Student: The target is an Xcc1710-like domain-containing protein from a Gammaproteobacteria bacterium: MKETYNSLIESVGSGKIQYQGKWYEESLIIGIDKIIYPWKHPGVADLEVSDFESAFEGNTEVILLGTGRKQVFPDTHLVTKILKRGVGIEVMDSKSACRTFNLLVSEYRRPLAMLMLE

The starting binder is a nanobody, numbered sequentially along its chain: QVQLVESGGGLVQPGGSLRLSCAASGRNLRYFSTNWVRQPPGKGLEWVSGITIIFGTKTYADSVEGRFTIIRDNDKKMVYLQMTSLKTEDTAVYYCAKGAIAGYFVAFDYEGQGTQVTVSS

The predicted pose of the binder on its target:
């Protein structure tokens, strides 16, 4: 089993991000030891708890939901269901989510960045 | 998993002060945002204050801003609500809750019995 690397998101701009030397131009999910690309999701208002299953299957400590250029808060009942699963969630624009992911990784924490790219 | 237990309520006179405590067990408080919510007599729940996971950004409902201060101590696994200049309309059962904060949008999940604050002369 390969050793897990602490990698940072290297660039953010113009609807794409650079991570581990690769450019990603569609929505994606980045965790310490996983990448889900492309991440197929509905709009924020139509998110369901099943869209967050990758956060529940591992050692995720906090979900960083990046909703694109602007912060768009999902349905409050959905967020309550996520909290009941025992995982914290913070909602922000996607650029902020990338910066926050890097901060938490540098502190040896286990964020899951769920990034909507526009 | 984390459990939150509230304490520190009581009877105070208008203009008085009181500090509520929220004790956490289990995981470190920095893995979720922590909020205070309250239920005034005969009314529904209303959000009072919250502190975010990563940056510890403190937010307050307009009705309490300038009078209440939320404080988080991760080492002691405690969150406090320092209340000053108390008014009769602050009378409520206060709950400590896990939540998500994004500006003025808040979702929360509480499990405790709450702590009663009564403000009257």
């Amino acid at each position: 089993m390969k050793e897990t690397y602490n990698s940072l998101i290297e660039s953010v701009g113009s609807g794409k991000i650079q991570y581990q030397g690769k450019w990603y131009e569609e929505s994606l999910i980045i965790g310490i030891d996983k990448i889900i690309y492309p991440w197929k999701h509905p709009g924020v208002a139509d998110l369901e708890v099943s869209d967050f299953e990758s956060a529940f299957e591992g050692n995720t400590e906090v979900i960083l939901l990046g909703t694109g250029r602007k912060q768009v808060f999902p349905d409050t009942h959905l967020v309550t269901k996520i909290l009941k699963r025992g995982v914290g969630i913070e909602v922000m624009d996607s650029k902020s989510a990338c910066r926050t992911f890097n901060l938490l990784v540098s502190e040896y924490r286990r964020p899951l960045a769920m990034l909507m790219l526009e | 998993q984390v459990q939150l237990v509230e304490s520190g309520g009581g009877l105070v006179q208008p203009g008085g002060s009181l500090r509520l405590s929220c004790a956490a067990s289990g995981r470190n408080l920095r893995y979720f945002s922590t909020n205070w919510v309250r239920q005034p007599p005969g009314k529904g729940l209303e959000w009072v204050s919250g502190i975010t996971i990563i940056f510890g950004t403190k937010t307050y409902a307009d009705s309490v801003e300038g009078r209440f201060t939320i404080i988080r101590d991760n080492d002691k696994k405690m969150v406090y609500l320092q209340m000053t200049s108390l008014k009769t309309e602050d009378t409520a059962v206060y709950y400590c809750a896990k939540g998500a904060i994004a500006g003025y949008f808040v979702a929360f999940d509480y499990e405790g019995q709450g702590t009663q604050v009564t403000v009257s002369s």

What is the site like?

Tutor: On the target, helices supply Thr76, Val79, Thr80, Leu83, Lys84, Thr100, Leu103 and Leu104. Strands add Val62 and Gly88 through Val91, and loop residues include Glu61, Phe73 and Arg109. All the structures and binding outcomes we discuss are computed, not measured.

Student: I only have budget for mutants that improve binding. Does A107T qualify?

Tutor: It doesn't; predicted binding goes down. Threonine adds a branch and a hydroxyl, but neither the start nor this mutant docks convincingly, so contacts cannot explain the loss.

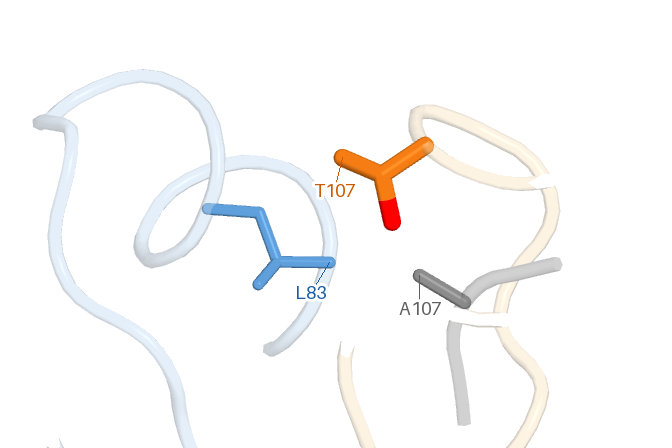
A107T near target Leu83, with the old binder laid onto the new pose, the old side chain gray, the new one orange and target residues blue. In every panel, a dashed line is a polar contact in that particular model; the text follows the consensus of the predictions, so the two can differ.

Student: What is your verdict on F108I: a help, a hindrance, or neither?

Tutor: Neither, really, in the predictions. The binder can now be placed, but its Ile108 only grazes target Thr80. The start remains our working design.

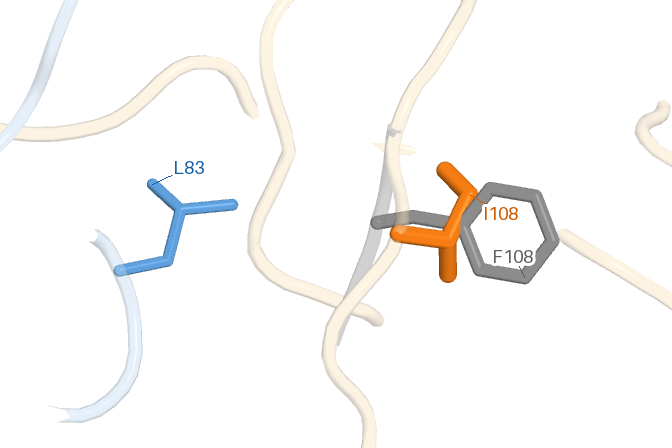
F108I, shown with target Leu83.

Student: Does G99E make a better or a worse binder?

Tutor: A worse binder, as modelled. A charged side chain replaces flexible glycine, though without a reliable pose for either version the cause stays open.

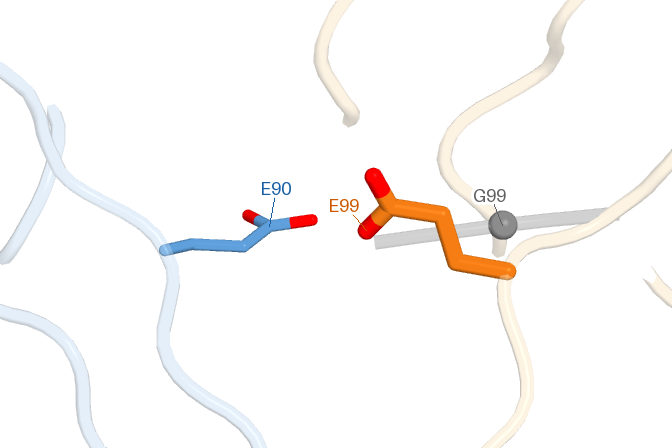
G99E near target Glu90, with the old binder laid onto the new pose.

Student: Does F105Q do anything to binding at all?

Tutor: Yes, it is predicted to strengthen it. Where the start has no settled pose, this mutant rests Gln105 against target Phe73. Glutamine may suit that loop because it can lie along the ring while keeping its polar tip in water. The change enters the working design.

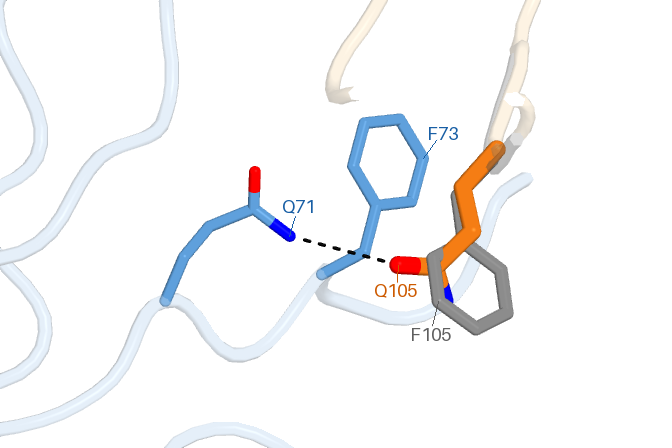
F105Q with target Gln71 and Phe73.

Student: Does G99F earn a place in my budget?

Tutor: It doesn't; computed binding drops sharply. Binder Gly99 lies just within reach of target Leu83, and with phenylalanine there the pose becomes uncertain. Probably there is no room for a ring.

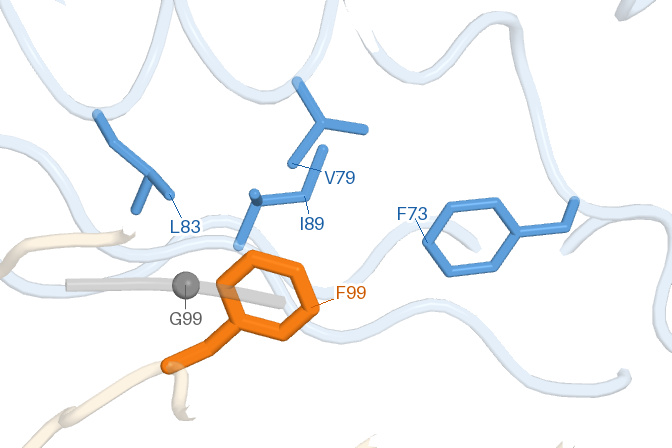
G99F among target Phe73, Val79, Leu83 and Ile89.

Student: Is R27S a help or a hindrance?

Tutor: Neither, by prediction. Binder Arg27 only brushes target Glu61, and serine makes no lasting contact, so little seems to be lost. Binder Lys98 gains a hydrogen bond to the backbone of target Leu83, without a net benefit. Arg27 stays.

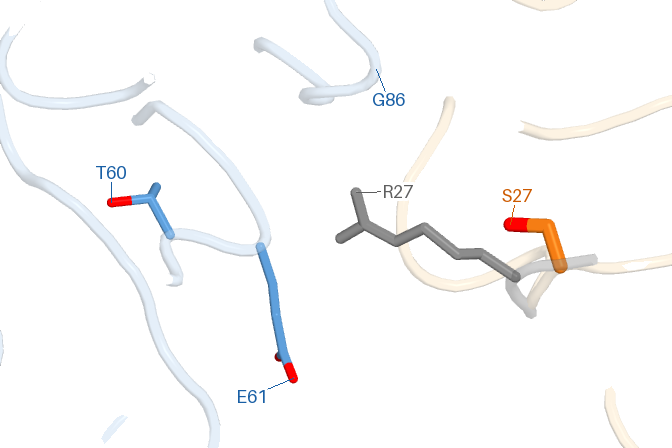
R27S with target Thr60, Glu61 and Gly86.

Student: Is the binder better or worse with I53R?

Tutor: Far worse, in the model. Binder Ile53 lies against Gly88 and Glu90 on a target strand, with a backbone hydrogen bond to Glu90. Arginine might look like a partner for that glutamate, yet the mutant finds no convincing pose. Its long, charged side chain may not fit where the chains run so close.

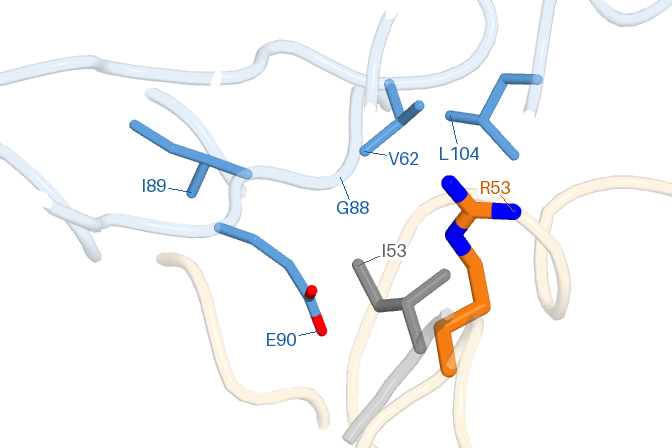
I53R laid onto the earlier design's pose, with target Val62, Gly88, Ile89, Glu90 and Leu104.

Student: Does V106L have any effect?

Tutor: Yes, it greatly weakens predicted binding. Binder Val106 only skims target Phe73 and Thr76, yet with leucine the docking becomes unreliable. Such light contacts hardly explain so large a loss; perhaps valine's compact shape supports the binder's loop.

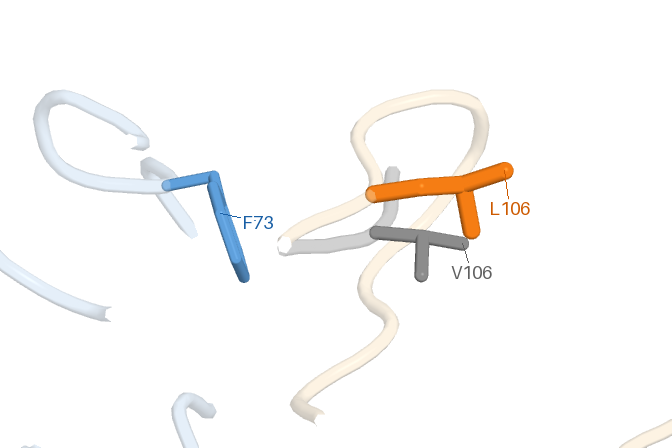
V106L beside target Phe73.

Student: Does D109A qualify for my budget?

Tutor: It qualifies; predicted binding rises a great deal. Binder Asp109 sits against target Thr80 and Lys84, forming a salt bridge with the lysine. Alanine gives that up, settles against target Leu83 and makes a backbone hydrogen bond to Lys84, which binder Tyr110 now also touches. An exposed salt bridge is often worth little, and a small nonpolar residue may let the loop fit this helix more snugly. The working design is now F105Q/D109A.

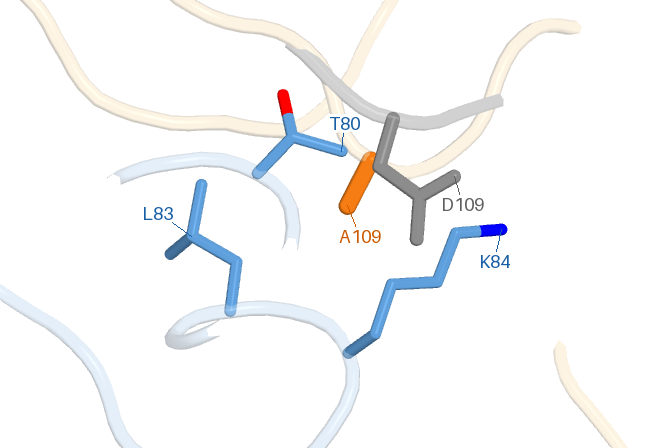
D109A with target Thr80, Leu83 and Lys84.

Student: And your verdict on I53A?

Tutor: A large hindrance to this working design, as computed. Here binder Ile53 only lightly touches target Glu90. Alanine packs against that residue and bonds to it through the backbone, while binder Ser33 gains a hydrogen bond to it and binder Ala100 meets target Phe73. But binder Ala109 and Tyr110 lose their hold on target Leu83 and Lys84, which apparently outweighs those gains.

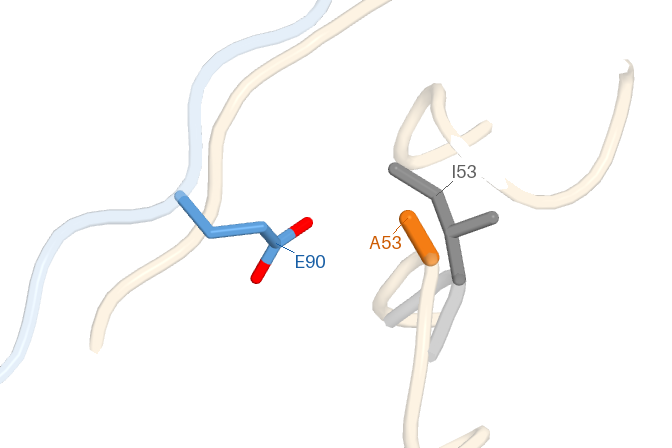
I53A beside target Glu90.

Student: Does G99W leave us with a better or a worse binder?

Tutor: A much worse one, the predictions say. Glycine's faint contact with target Leu83 gives way to no dependable pose. Glutamate, phenylalanine and tryptophan all fare badly here, suggesting a need for glycine's small size or backbone freedom.

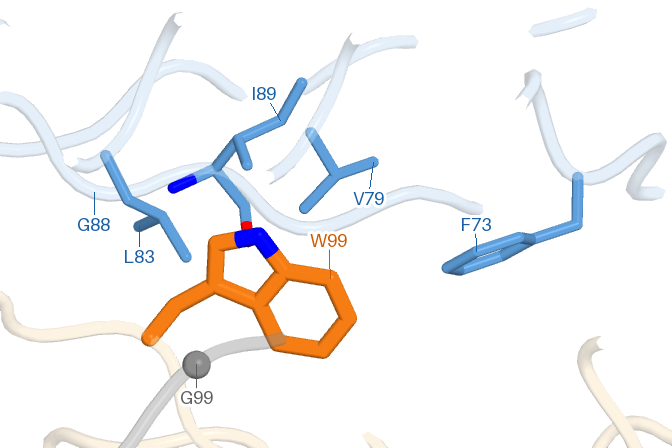
G99W among target Phe73, Val79, Leu83, Gly88 and Ile89.

Student: Does Y31W alter binding at all?

Tutor: Yes, it strengthens modelled binding. Binder Tyr31 rests on target Glu61 and Val62; tryptophan keeps both and also reaches target Leu104 and Arg109. Its broader ring plausibly covers more of this patch. Binder Asn28 also gains hydrogen bonds to the backbones of target Glu61 and Gly86, and binder Ile53 packs against target Glu90. The change is carried forward.

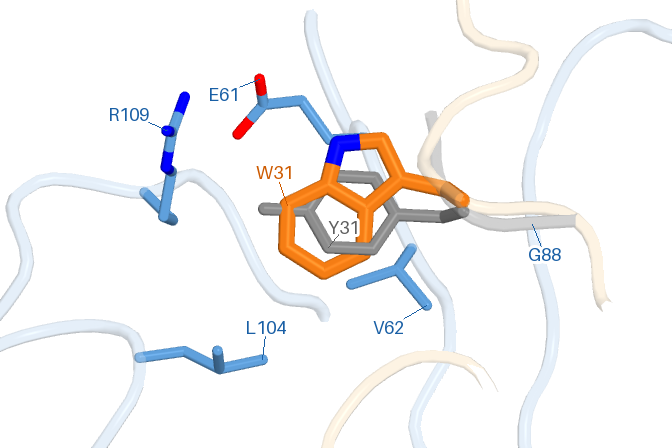
Y31W with target Glu61, Val62, Gly88, Leu104 and Arg109.

Student: Is F55L worth my budget?

Tutor: It isn't; predicted binding is flat. Binder Phe55 leans on target Thr100 and Leu103, whereas leucine holds no consistent contact. That suggests the ring's packing adds little, though the working design retains it.

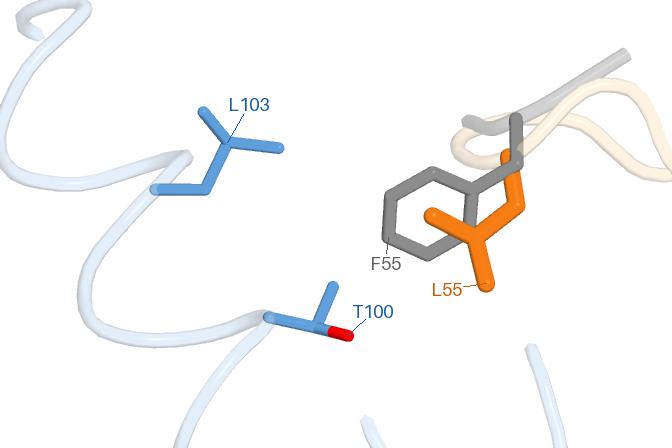
F55L with target Thr100 and Leu103.

Student: With Trp31 now in the binder, is I53A a help, a hindrance, or neither?

Tutor: A help, according to the predictions, and it is kept. Ala53 gives up isoleucine's packing on target Glu90 but preserves the backbone hydrogen bond, and binder Ile54 adds another to the same residue. Binder Tyr110 again leaves target Lys84, but Ala109 keeps its contacts this time. Only Y31W separates the two backgrounds, so the tryptophan may anchor the binder enough to engage the strand without leaving the helix.

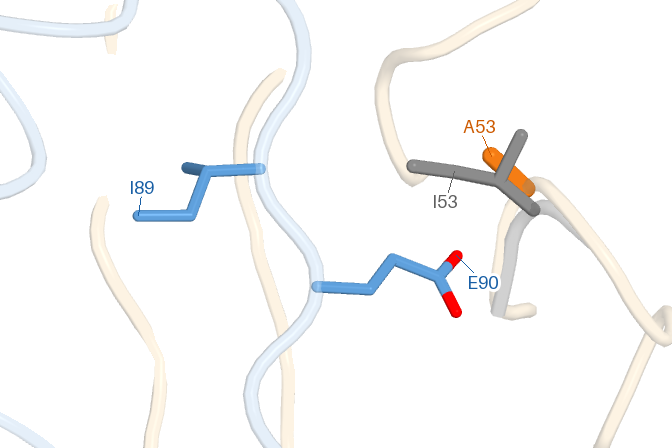
I53A, shown with target Glu90.

Student: Does A53R turn this into a better or a worse binder?

Tutor: A far worse binder, as computed. Ala53 has its backbone bond to target Glu90, while the arginine mutant cannot be placed with confidence. This echoes I53R and again suggests crowding beside the strand.

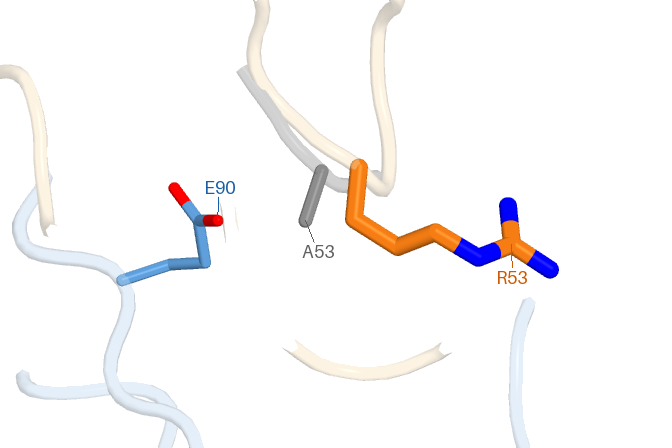
A53R beside target Glu90.

Student: Does F55Y do anything to binding?

Tutor: Yes, it is predicted to weaken it severely. Tyrosine keeps the packing on target Thr100 and Leu103 and adds a hydrogen bond to Thr100, while binder Ala100 meets target Phe73 and Ile89. However, binder Asn28 loses both bonds to the target backbone, and Ala53 loses its bond to target Glu90. Since leucine is tolerated, the likely trouble is that accommodating the hydroxyl shifts the binder.

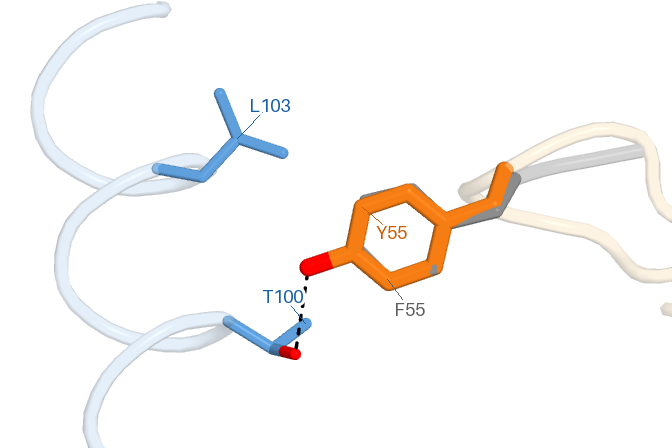
F55Y with target Thr100 and Leu103.

Student: Would F108M qualify as an improvement?

Tutor: It wouldn't; expected binding falls steeply. Binder Phe108 makes a backbone hydrogen bond to target Thr80, which methionine merely grazes. The ring may hold the backbone in position. Isoleucine is neutral here, but in the starting design, which has no settled pose to lose.

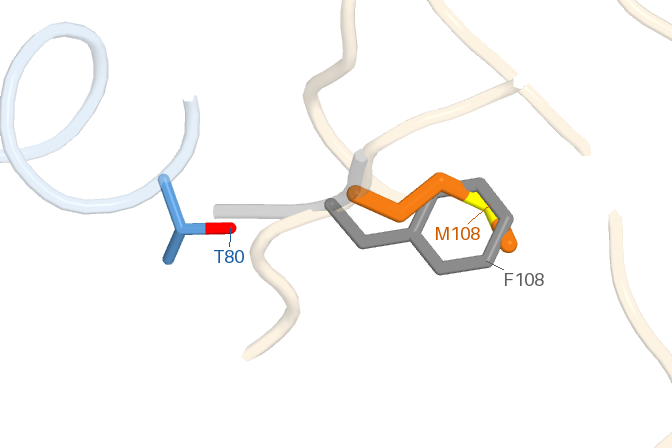
F108M beside target Thr80.

Student: Which design comes out best overall?

Tutor: Y31W/I53A/F105Q/D109A, which has a confidently modelled interface and is predicted to bind far better than the start: QVQLVESGGGLVQPGGSLRLSCAASGRNLRWFSTNWVRQPPGKGLEWVSGITAIFGTKTYADSVEGRFTIIRDNDKKMVYLQMTSLKTEDTAVYYCAKGAIAGYQVAFAYEGQGTQVTVSS

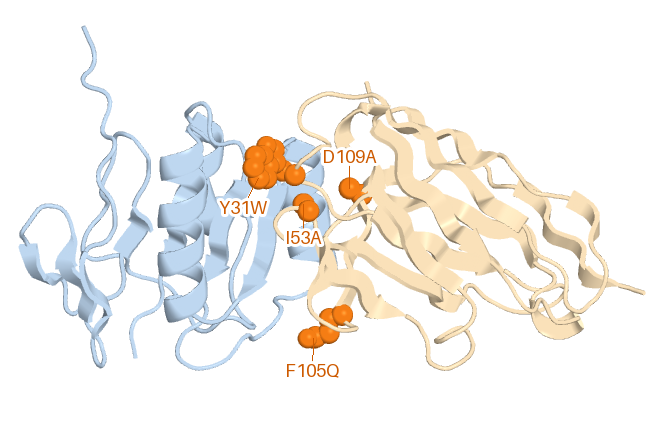
The whole final complex, with the target pale blue, the binder pale orange and the side chains that differ from the start as orange spheres.

Student: So what does this target want from a binder?

Tutor: The predictions favor close packing supported by backbone hydrogen bonds. At binder position 31, they prefer a broad tryptophan ring spanning target Glu61, Val62, Leu104 and Arg109. Nearby, binder Asn28 bonds to the target backbone, and binder Phe32 covers target Leu83 and Gly86 through Gly88, though neither position is varied here.

With Trp31 present, they favor a small alanine at 53, where its backbone and that of Ile54 bond to target Glu90. They also favor glutamine at 105 against target Phe73, phenylalanine at 108 by target Thr80, and alanine over aspartate at 109 against target Leu83 and Lys84. Position 55 accepts nonpolar phenylalanine or leucine.

In the binder, they argue against bulky or charged replacements for Gly99, arginine at 53, tyrosine at 55, leucine at 106, methionine at 108 and, at least in the starting design, threonine at 107. A new contact can be a poor trade when it costs the binder its hold elsewhere on the site.